A phenylalanine, the only one in the site, lies at one edge of a largely helical surface on the prevent-host-death protein of Aureimonas. The binder directed at this surface is a nanobody (VHH) of 126 residues. Every structure and binding outcome described here is a computed prediction, and none has been measured.

Target sequence: MFVPKGDEHLTLADCARAKRNCALLIKARGKVPILLEIWEDIKAFERQLMNNDNLDLEVEMALRGAA

Starting nanobody: QVQLQESGGGLVQAGGSLTLSCAVSGLESDNYVGGWFRQAPGKEREFVAAILVLLEQTYYTDSVKGRFTISRDNAKNTVFLQMNSLKPEDTAVYYCAALAKIPFGAFIRAENYDYWGQGTQVTVSS

The two are predicted to dock like this:
């Protein structure tokens, strides 16, 4: 699991920008293996960011419930 | 054999500018990440900036956004870090690094980089 330090983190907006540029290259050069690998890497990282956000929300809800 | 050679470090007054260069040799494709890290005495090596060469996208740590610009000269396979509005807290040894595979997100952590330069000292005086 990737957990960046403090203000050294990537966001969902960073993922969206990378996906857009990767998609442009796939359209221009075709479905070559390296571009498809990069596409899947961006999506995998995006899923990890979403899962971490969900966990943070779940932890906060549990802490409020304990009150 | 991949080699990275940094240049451009030195002593500069606060508010000044420097351009660091990193000559990259031995990488045969544009499918790599060029990164800059820095290390001040007693601290861990920290991420400064990265350029995903194939995607032509750049990323910066928050403390340098708007002041530093990473770029690459495609013809010479040289990665640059333009540093403007320098502050004393920017004082560090700056390292160029290269990551030959592009797992997205891996480029902000130093331990994921395959190749490193020897470092160049940047000292910002007040």
């Amino acid at each position: 699991m990737f957990v960046p330090k403090g203000d050294e983190h990537l966001t969902l907006a960073d993922c969206a920008r990378a996906k857009r540029n990767c998609a442009l290259l796939i359209k221009a050069r075709g479905k070559v293996p390296i571009l498809l690998e990069i596409w899947e890497d961006i999506k995998a990282f995006e899923r990890q960011l979403m899962n971490n956000d969900n966990l943070d929300l779940e932890v906060e809800m549990a802490l409020r419930g304990a009150a | 054999q991949v080699q990275l050679q940094e240049s451009g470090g030195g002593l500069v007054q606060a508010g000044g500018s420097l351009t660091l260069s990193c000559a990259v040799s031995g990488l045969e494709s544009d499918n790599y990440v060029g990164g800059w890290f820095r290390q001040a005495p007693g601290k861990e090596r920290e991420f400064v900036a990265a350029i995903l060469v194939l995607l032509e996208q750049t990323y910066y740590t928050d403390s340098v956004k708007g002041r530093f610009t990473i770029s690459r000269d495609n013809a010479k396979n040289t990665v640059f870090l333009q540093m403007n509005s320098l502050k004393p807290e920017d004082t560090a040894v700056y390292y160029c690094a290269a990551l030959a595979k592009i797992p997205f997100g891996a480029f902000i952590r130093a331990e994921n980089y395959d190749y490193w330069g020897q470092g160049t000292q940047v000292t910002v005086s007040s």

Numbering is sequential along each chain rather than by an antibody scheme. In the starting model, the binder's CDR2 lies along the target helix carrying D14, R17, A18, N21 and C22, and also reaches I38. F104 of CDR3 meets target C15, A18, D41, I42 and F45, while binder Y59, F107 and I108 gather around L10 in a target loop. Each variant is made from the current lead, initially the starting design, and compared with it.

The first variant, Y to K at position 59 in CDR2 with R to S at position 109 in CDR3, seems neutral for predicted binding. Y59 rests against target L10 and D14. The lysine keeps those contacts, forms salt bridges with E8 and D14, and hydrogen-bonds to the H9 backbone, whereas the serine gives up the arginine's contact with target F2. Gains and losses may cancel, and neither substitution is kept.

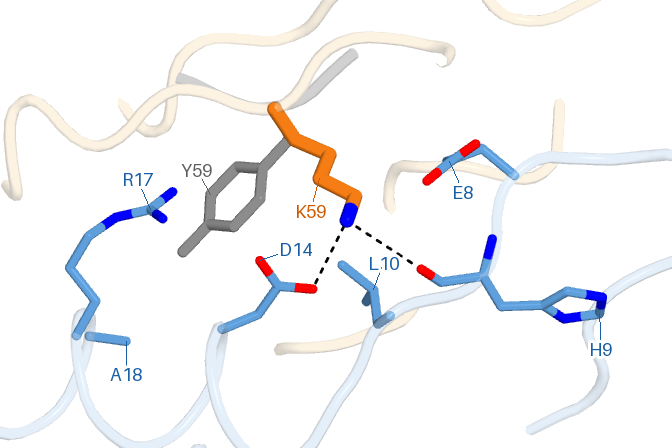
Y to K at position 59 near target E8, H9, L10 and D14, with the old side chain in gray, the new one in orange and target residues in blue. Throughout, dashed lines are the polar contacts of just the one model drawn; a bond that most other predictions lack is treated as absent in the text.

Y to P at position 59 makes the binder inferior to the current lead in predicted binding. The variant cannot be placed reliably on the target. Proline lacks the reach of tyrosine toward target L10 and D14 and constrains the backbone, either of which could be responsible.

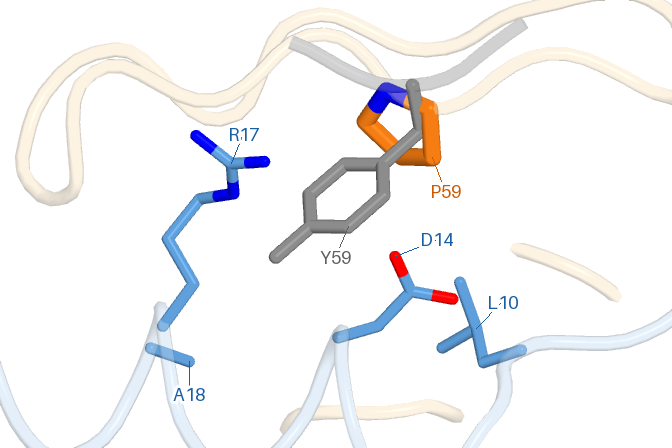
Y to P at position 59, with target L10, D14, R17 and A18.

After L to E at position 54 in CDR2, predicted affinity is essentially unchanged. The leucine only grazes target L25, R29, L35 and I38, while the glutamate forms a salt bridge with R29 and lies against I34 and I38. The cost of drawing a charge out of water may offset the new pairing. The starting design remains the lead.

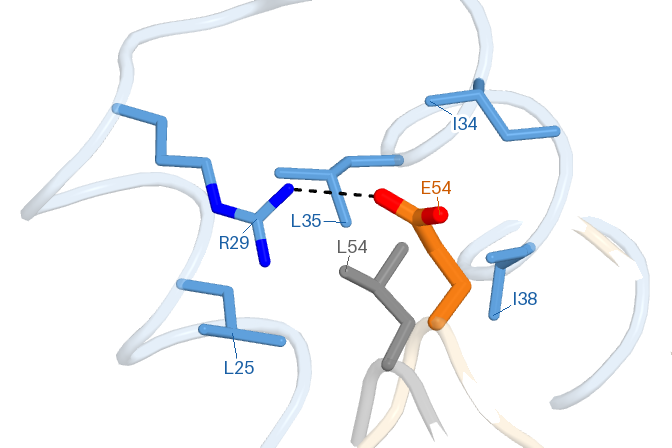
L to E at position 54, with target L25, R29, I34, L35 and I38.

Two CDR3 substitutions, F to M at position 104 and I to L at position 108, together favor complex formation in the calculations. M104 retains the phenylalanine's contacts with target C15, A18, I42 and F45, and its backbone now hydrogen-bonds to D41. L108 adds target H9 to the existing L10 contact, although binder L55 loses its backbone hydrogen bond to N21. A flexible methionine may settle between the helices more easily than a rigid ring, but the two effects cannot be separated. This variant becomes the current lead.

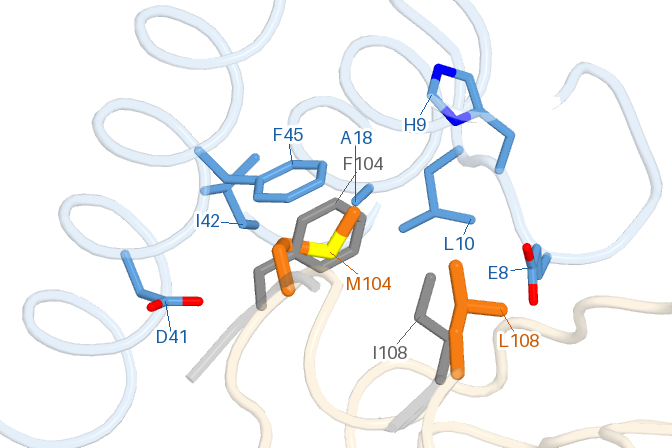
F to M at position 104 and I to L at position 108, with target H9, L10, A18, D41, I42 and F45.

L to K at position 55 in CDR2 appears to compromise predicted binding severely. L55 sits against target N21, C22 and I38, and with lysine the model finds no dependable binding arrangement. A charged amine is probably a poor match for this mostly nonpolar recess.

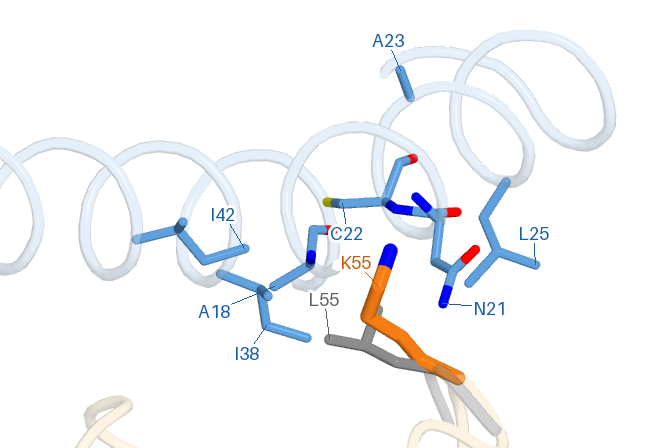
L to K at position 55, laid onto the earlier design's pose beside target N21, C22, L25 and I38.

With L to R at position 54, the binder is expected to show a large loss of affinity. L54 touches target L25 in the current lead, and the arginine variant has no well-defined placement. Since glutamate was tolerated here in the starting design, the likelier difficulty is arginine's size or its positive charge near target R29.

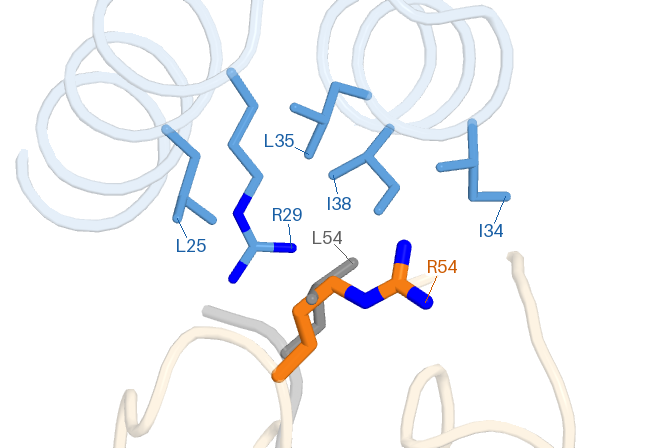
L to R at position 54, laid onto the earlier design's pose beside target L25, R29 and L35.

I to P at position 102 in CDR3 seems to leave predicted binding where it was. The isoleucine brushes target I38 and D41, and the proline brushes only D41. Nearby, binder M104 loses C15, A18 and I42 and picks up L10. The contacts do not explain why this shift costs so little, and the substitution is not adopted.

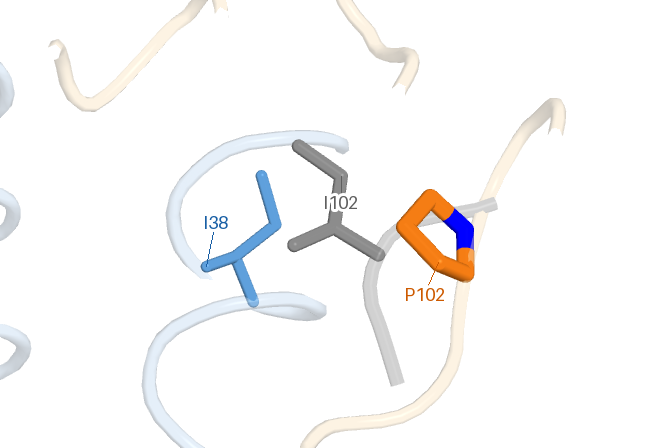
I to P at position 102, with target I38.

L to V at position 55 leaves the binder below the current lead in modelled binding, with no trustworthy pose. Valine is nonpolar but a carbon shorter than leucine, so it may fail to span the space between target N21, C22 and I38.

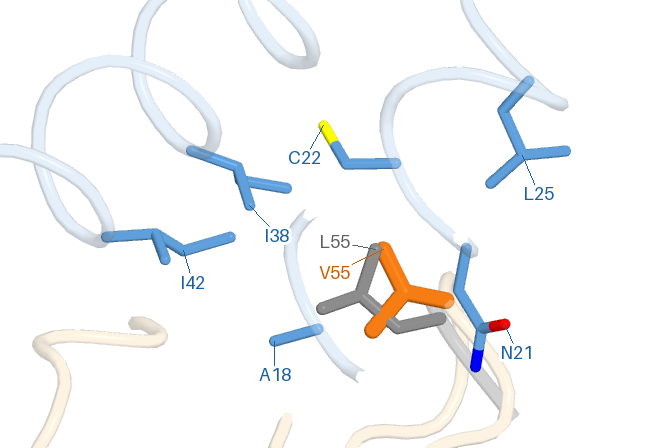
L to V at position 55, with target N21, C22, L25 and I38.

Computed affinity after N to H at position 31 in CDR1 is about the same. The asparagine lies against target I34, and the larger histidine ring also reaches I38. The added contact brings no evident benefit, and N31 stays.

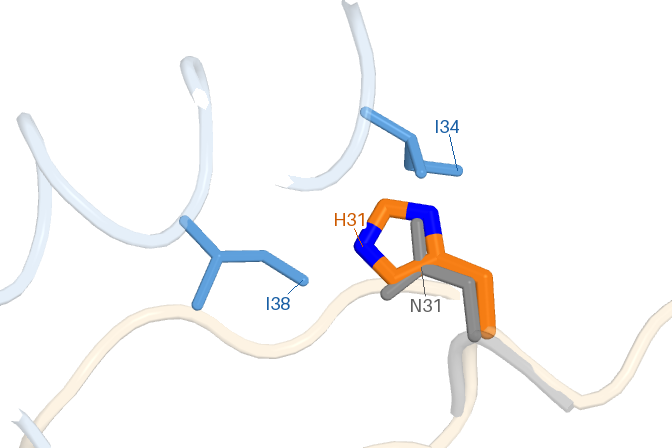
N to H at position 31, with target I34 and I38.

Combining L to I at position 54 with F to Y at position 107 in CDR3 disfavors the modelled complex. Residue 54 exchanges target L25 for L35, while Y107 meets L10 just as the phenylalanine does. The altered branching or the added hydroxyl beside a nonpolar residue could be at fault, but the contacts do not decide between them.

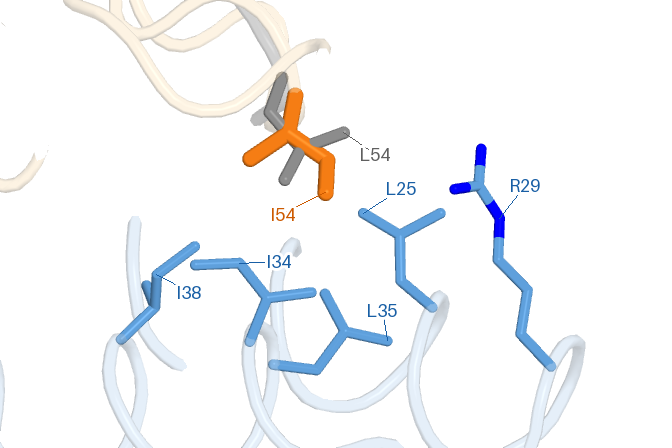
L to I at position 54, with target L25, R29, I34 and L35.

P to S at position 103 in CDR3 appears to boost predicted binding greatly. Proline makes only glancing contact with target D41, whereas serine hydrogen-bonds to it. Binder K101 also comes to rest against target E37, and I102 against I38. Replacing the rigid proline with a small hydrogen-bond donor plausibly lets this stretch of CDR3 settle along the helix. The variant becomes the current lead.

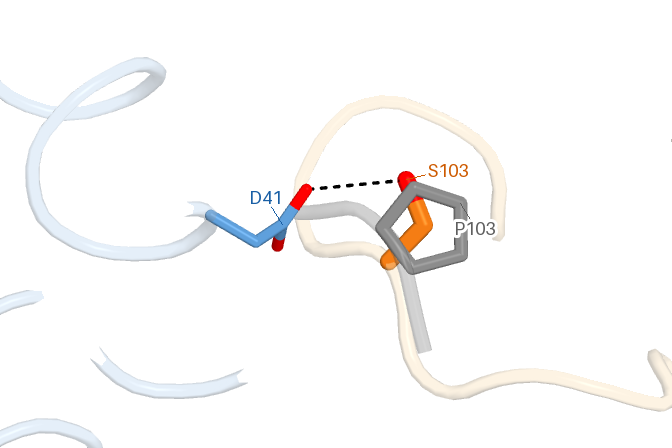
P to S at position 103, with target D41.

After L to G at position 55, affinity is predicted to fall far below that of the current lead. In this lead, L55 contacts target N21, C22 and I38 and again hydrogen-bonds to N21 through its backbone. Glycine keeps none of this and only skims L25, which suggests that the side chain both fills the recess and steadies the backbone.

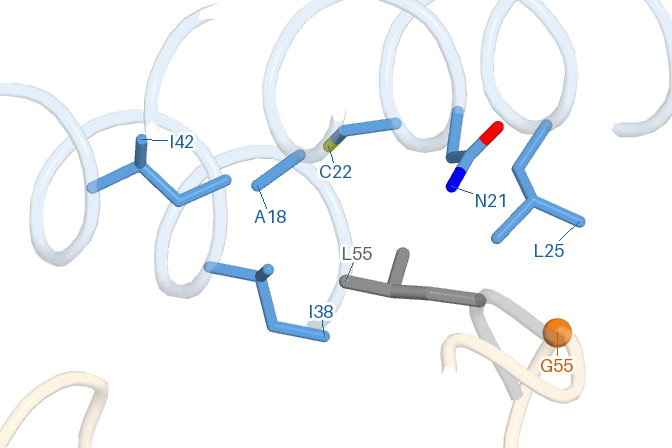
L to G at position 55, with target N21, C22, L25 and I38.

L to H at position 55 seems very damaging to predicted binding. No reliable complex emerges, probably because a flat, polar ring cannot reproduce the fit of leucine against target C22 and I38.

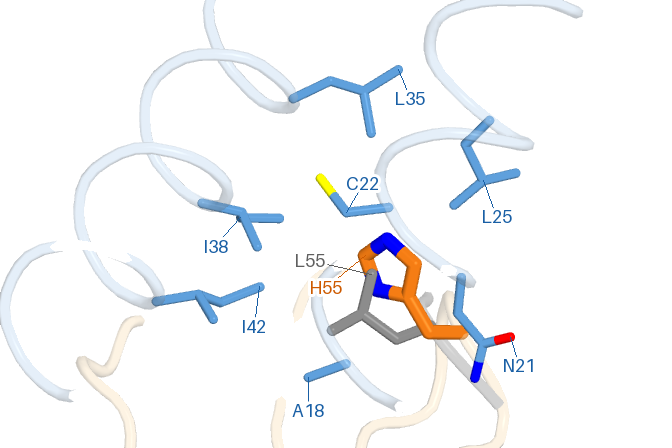
L to H at position 55, laid onto the earlier design's pose beside target N21, C22, L25 and I38.

L to Y at position 55 makes the binder far inferior to the current lead in computed binding. The tyrosine contacts target A18, N21, L25 and I38, but the C22 contact and the backbone hydrogen bond disappear. Binder L54, K101 and I102 also lose their contacts with L25, E37 and I38, respectively, as though the bulky ring pushes the neighboring loops away.

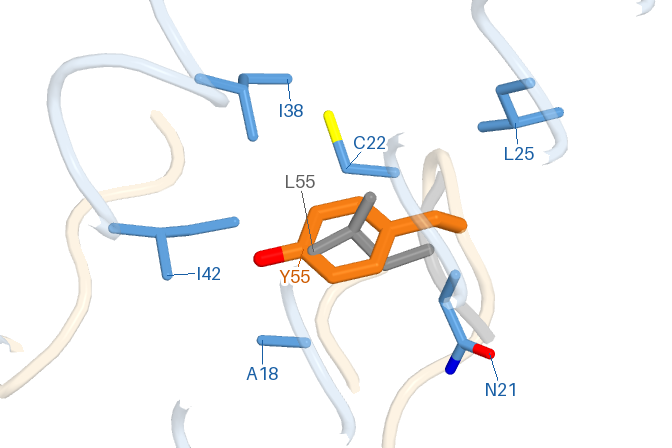
L to Y at position 55, with target A18, N21, C22, L25 and I38.

With L to I at position 55 and R to Q at position 109, predicted affinity holds roughly level. I55 preserves the hydrogen bond to target N21 and the C22 and I38 contacts, and reaches A18 and L25, while binder L54 loses L25. Q109 touches target P4, where the arginine has no persistent partner in this lead. An aliphatic side chain of leucine's size therefore seems acceptable at position 55, although it is not tested alone. Neither substitution is carried forward.

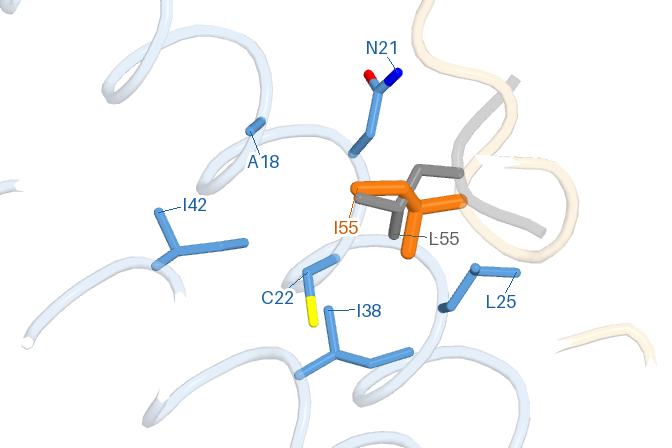
L to I at position 55, with target A18, N21, C22, L25 and I38.

L to I at position 54, paired with G to S at position 105 in CDR3, is computed to be neutral toward complex formation. I54 loosens the contact with target L25 to a light touch. S105 lies against target F45, which the glycine scarcely reaches, and binder M104 loses C15. The result hints that tyrosine at position 107 contributed to the earlier loss with I54, but both the partner substitution and the lead differ. The current lead stands.

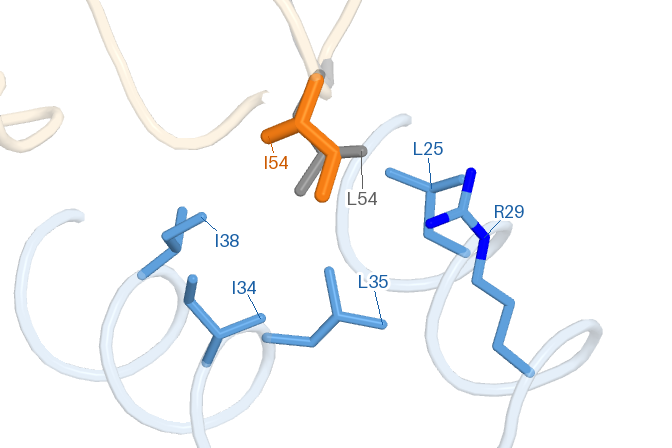
L to I at position 54, with target L25, R29, L35 and I38.

Q to M at position 57 in CDR2 appears to strengthen predicted binding. The glutamine contacts target R17 and hydrogen-bonds to N21. Methionine gives up that bond and lies along D14, R17 and A18, probably covering the alanine and the carbon portions of the charged side chains. Binder Y59 gains a hydrogen bond to the target H9 backbone, while L55 ceases to lean on N21 but keeps its hydrogen bond. This variant becomes the current lead.

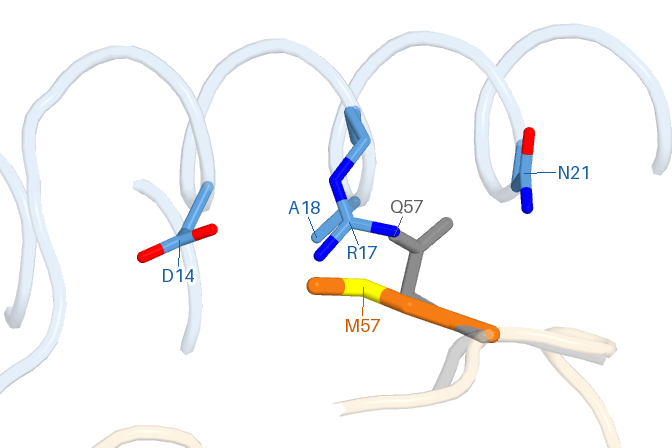
Q to M at position 57, with target D14, R17, A18 and N21.

After L to P at position 55 and M to V at position 57, a large drop in affinity is expected. The model cannot settle on a bound arrangement. Proline lacks leucine's reach and a backbone NH, and valine is probably too short to cover target D14, R17 and A18, so either could contribute.

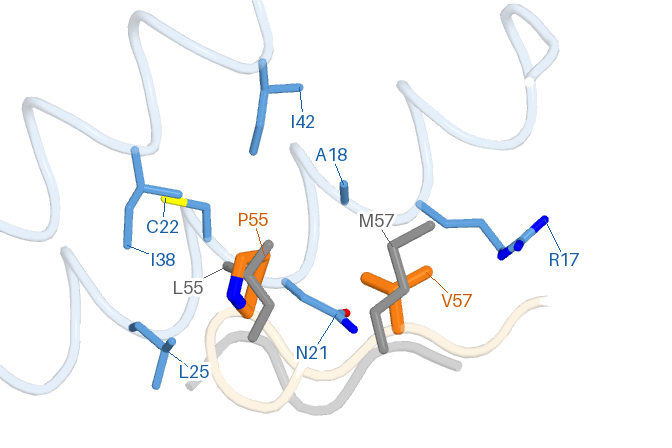
L to P at position 55 and M to V at position 57, with target R17, A18, N21, C22 and I38.

Y to I at position 59 with L to F at position 108 seems to weaken predicted binding. I59 keeps target L10 but loses D14 and the hydrogen bond to the H9 backbone, while F108 meets E8, H9 and L10 as the leucine does. Binder T61 also loses its hold on target E8, and L54 loses L35. The contacts point toward position 59, without isolating it, and the pair is not kept.

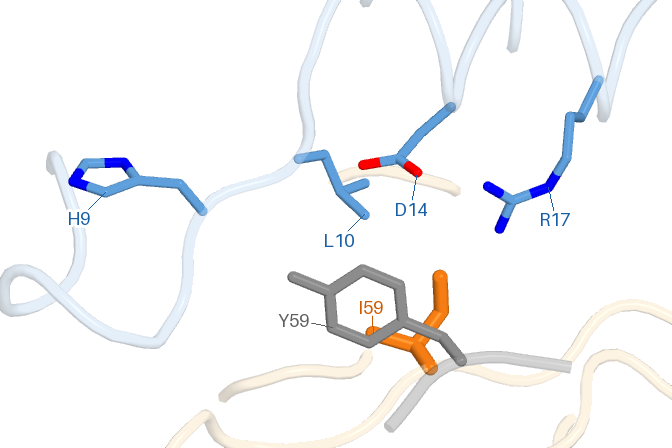
Y to I at position 59, with target H9, L10, D14 and R17.

The best design overall carries Q to M at position 57, P to S at position 103, F to M at position 104 and I to L at position 108. It is predicted to bind far better than the starting nanobody, with moderate confidence in the modelled interface.

Final nanobody: QVQLQESGGGLVQAGGSLTLSCAVSGLESDNYVGGWFRQAPGKEREFVAAILVLLEMTYYTDSVKGRFTISRDNAKNTVFLQMNSLKPEDTAVYYCAALAKISMGAFLRAENYDYWGQGTQVTVSS

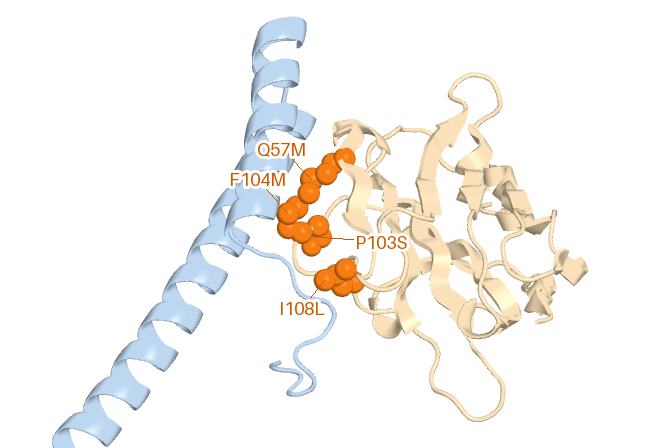
The final complex, with the target in pale blue, the binder in pale orange and side chains that differ from the start as orange spheres.

The predictions favor nonpolar side chains of well-matched size against the target helices. Binder position 55, facing target C22 and I38, needs leucine or possibly isoleucine, with a backbone hydrogen bond to N21. Methionine suits position 57 along target D14, R17 and A18. Methionine at position 104 covers C15, A18, I42 and F45, though its benefit is seen only together with L108.

Around this core, the models favor serine over proline at position 103. Its hydrogen bond to target D41 is not evident in the final model, but the neighboring contacts persist, with binder I102 against I38 and K101 in a salt bridge with E37. At the target loop, binder Y59, F107 and L108 surround L10, and position 59 seems to prefer a long side chain able to hydrogen-bond to the H9 backbone.

The predictions argue against small, charged or aromatic residues at position 55, arginine at position 54 and proline at position 59. New salt bridges from positions 54 and 59 bring no net predicted gain in the variants tested, so close nonpolar fit and a well-seated CDR3 appear to matter more than added charge pairs.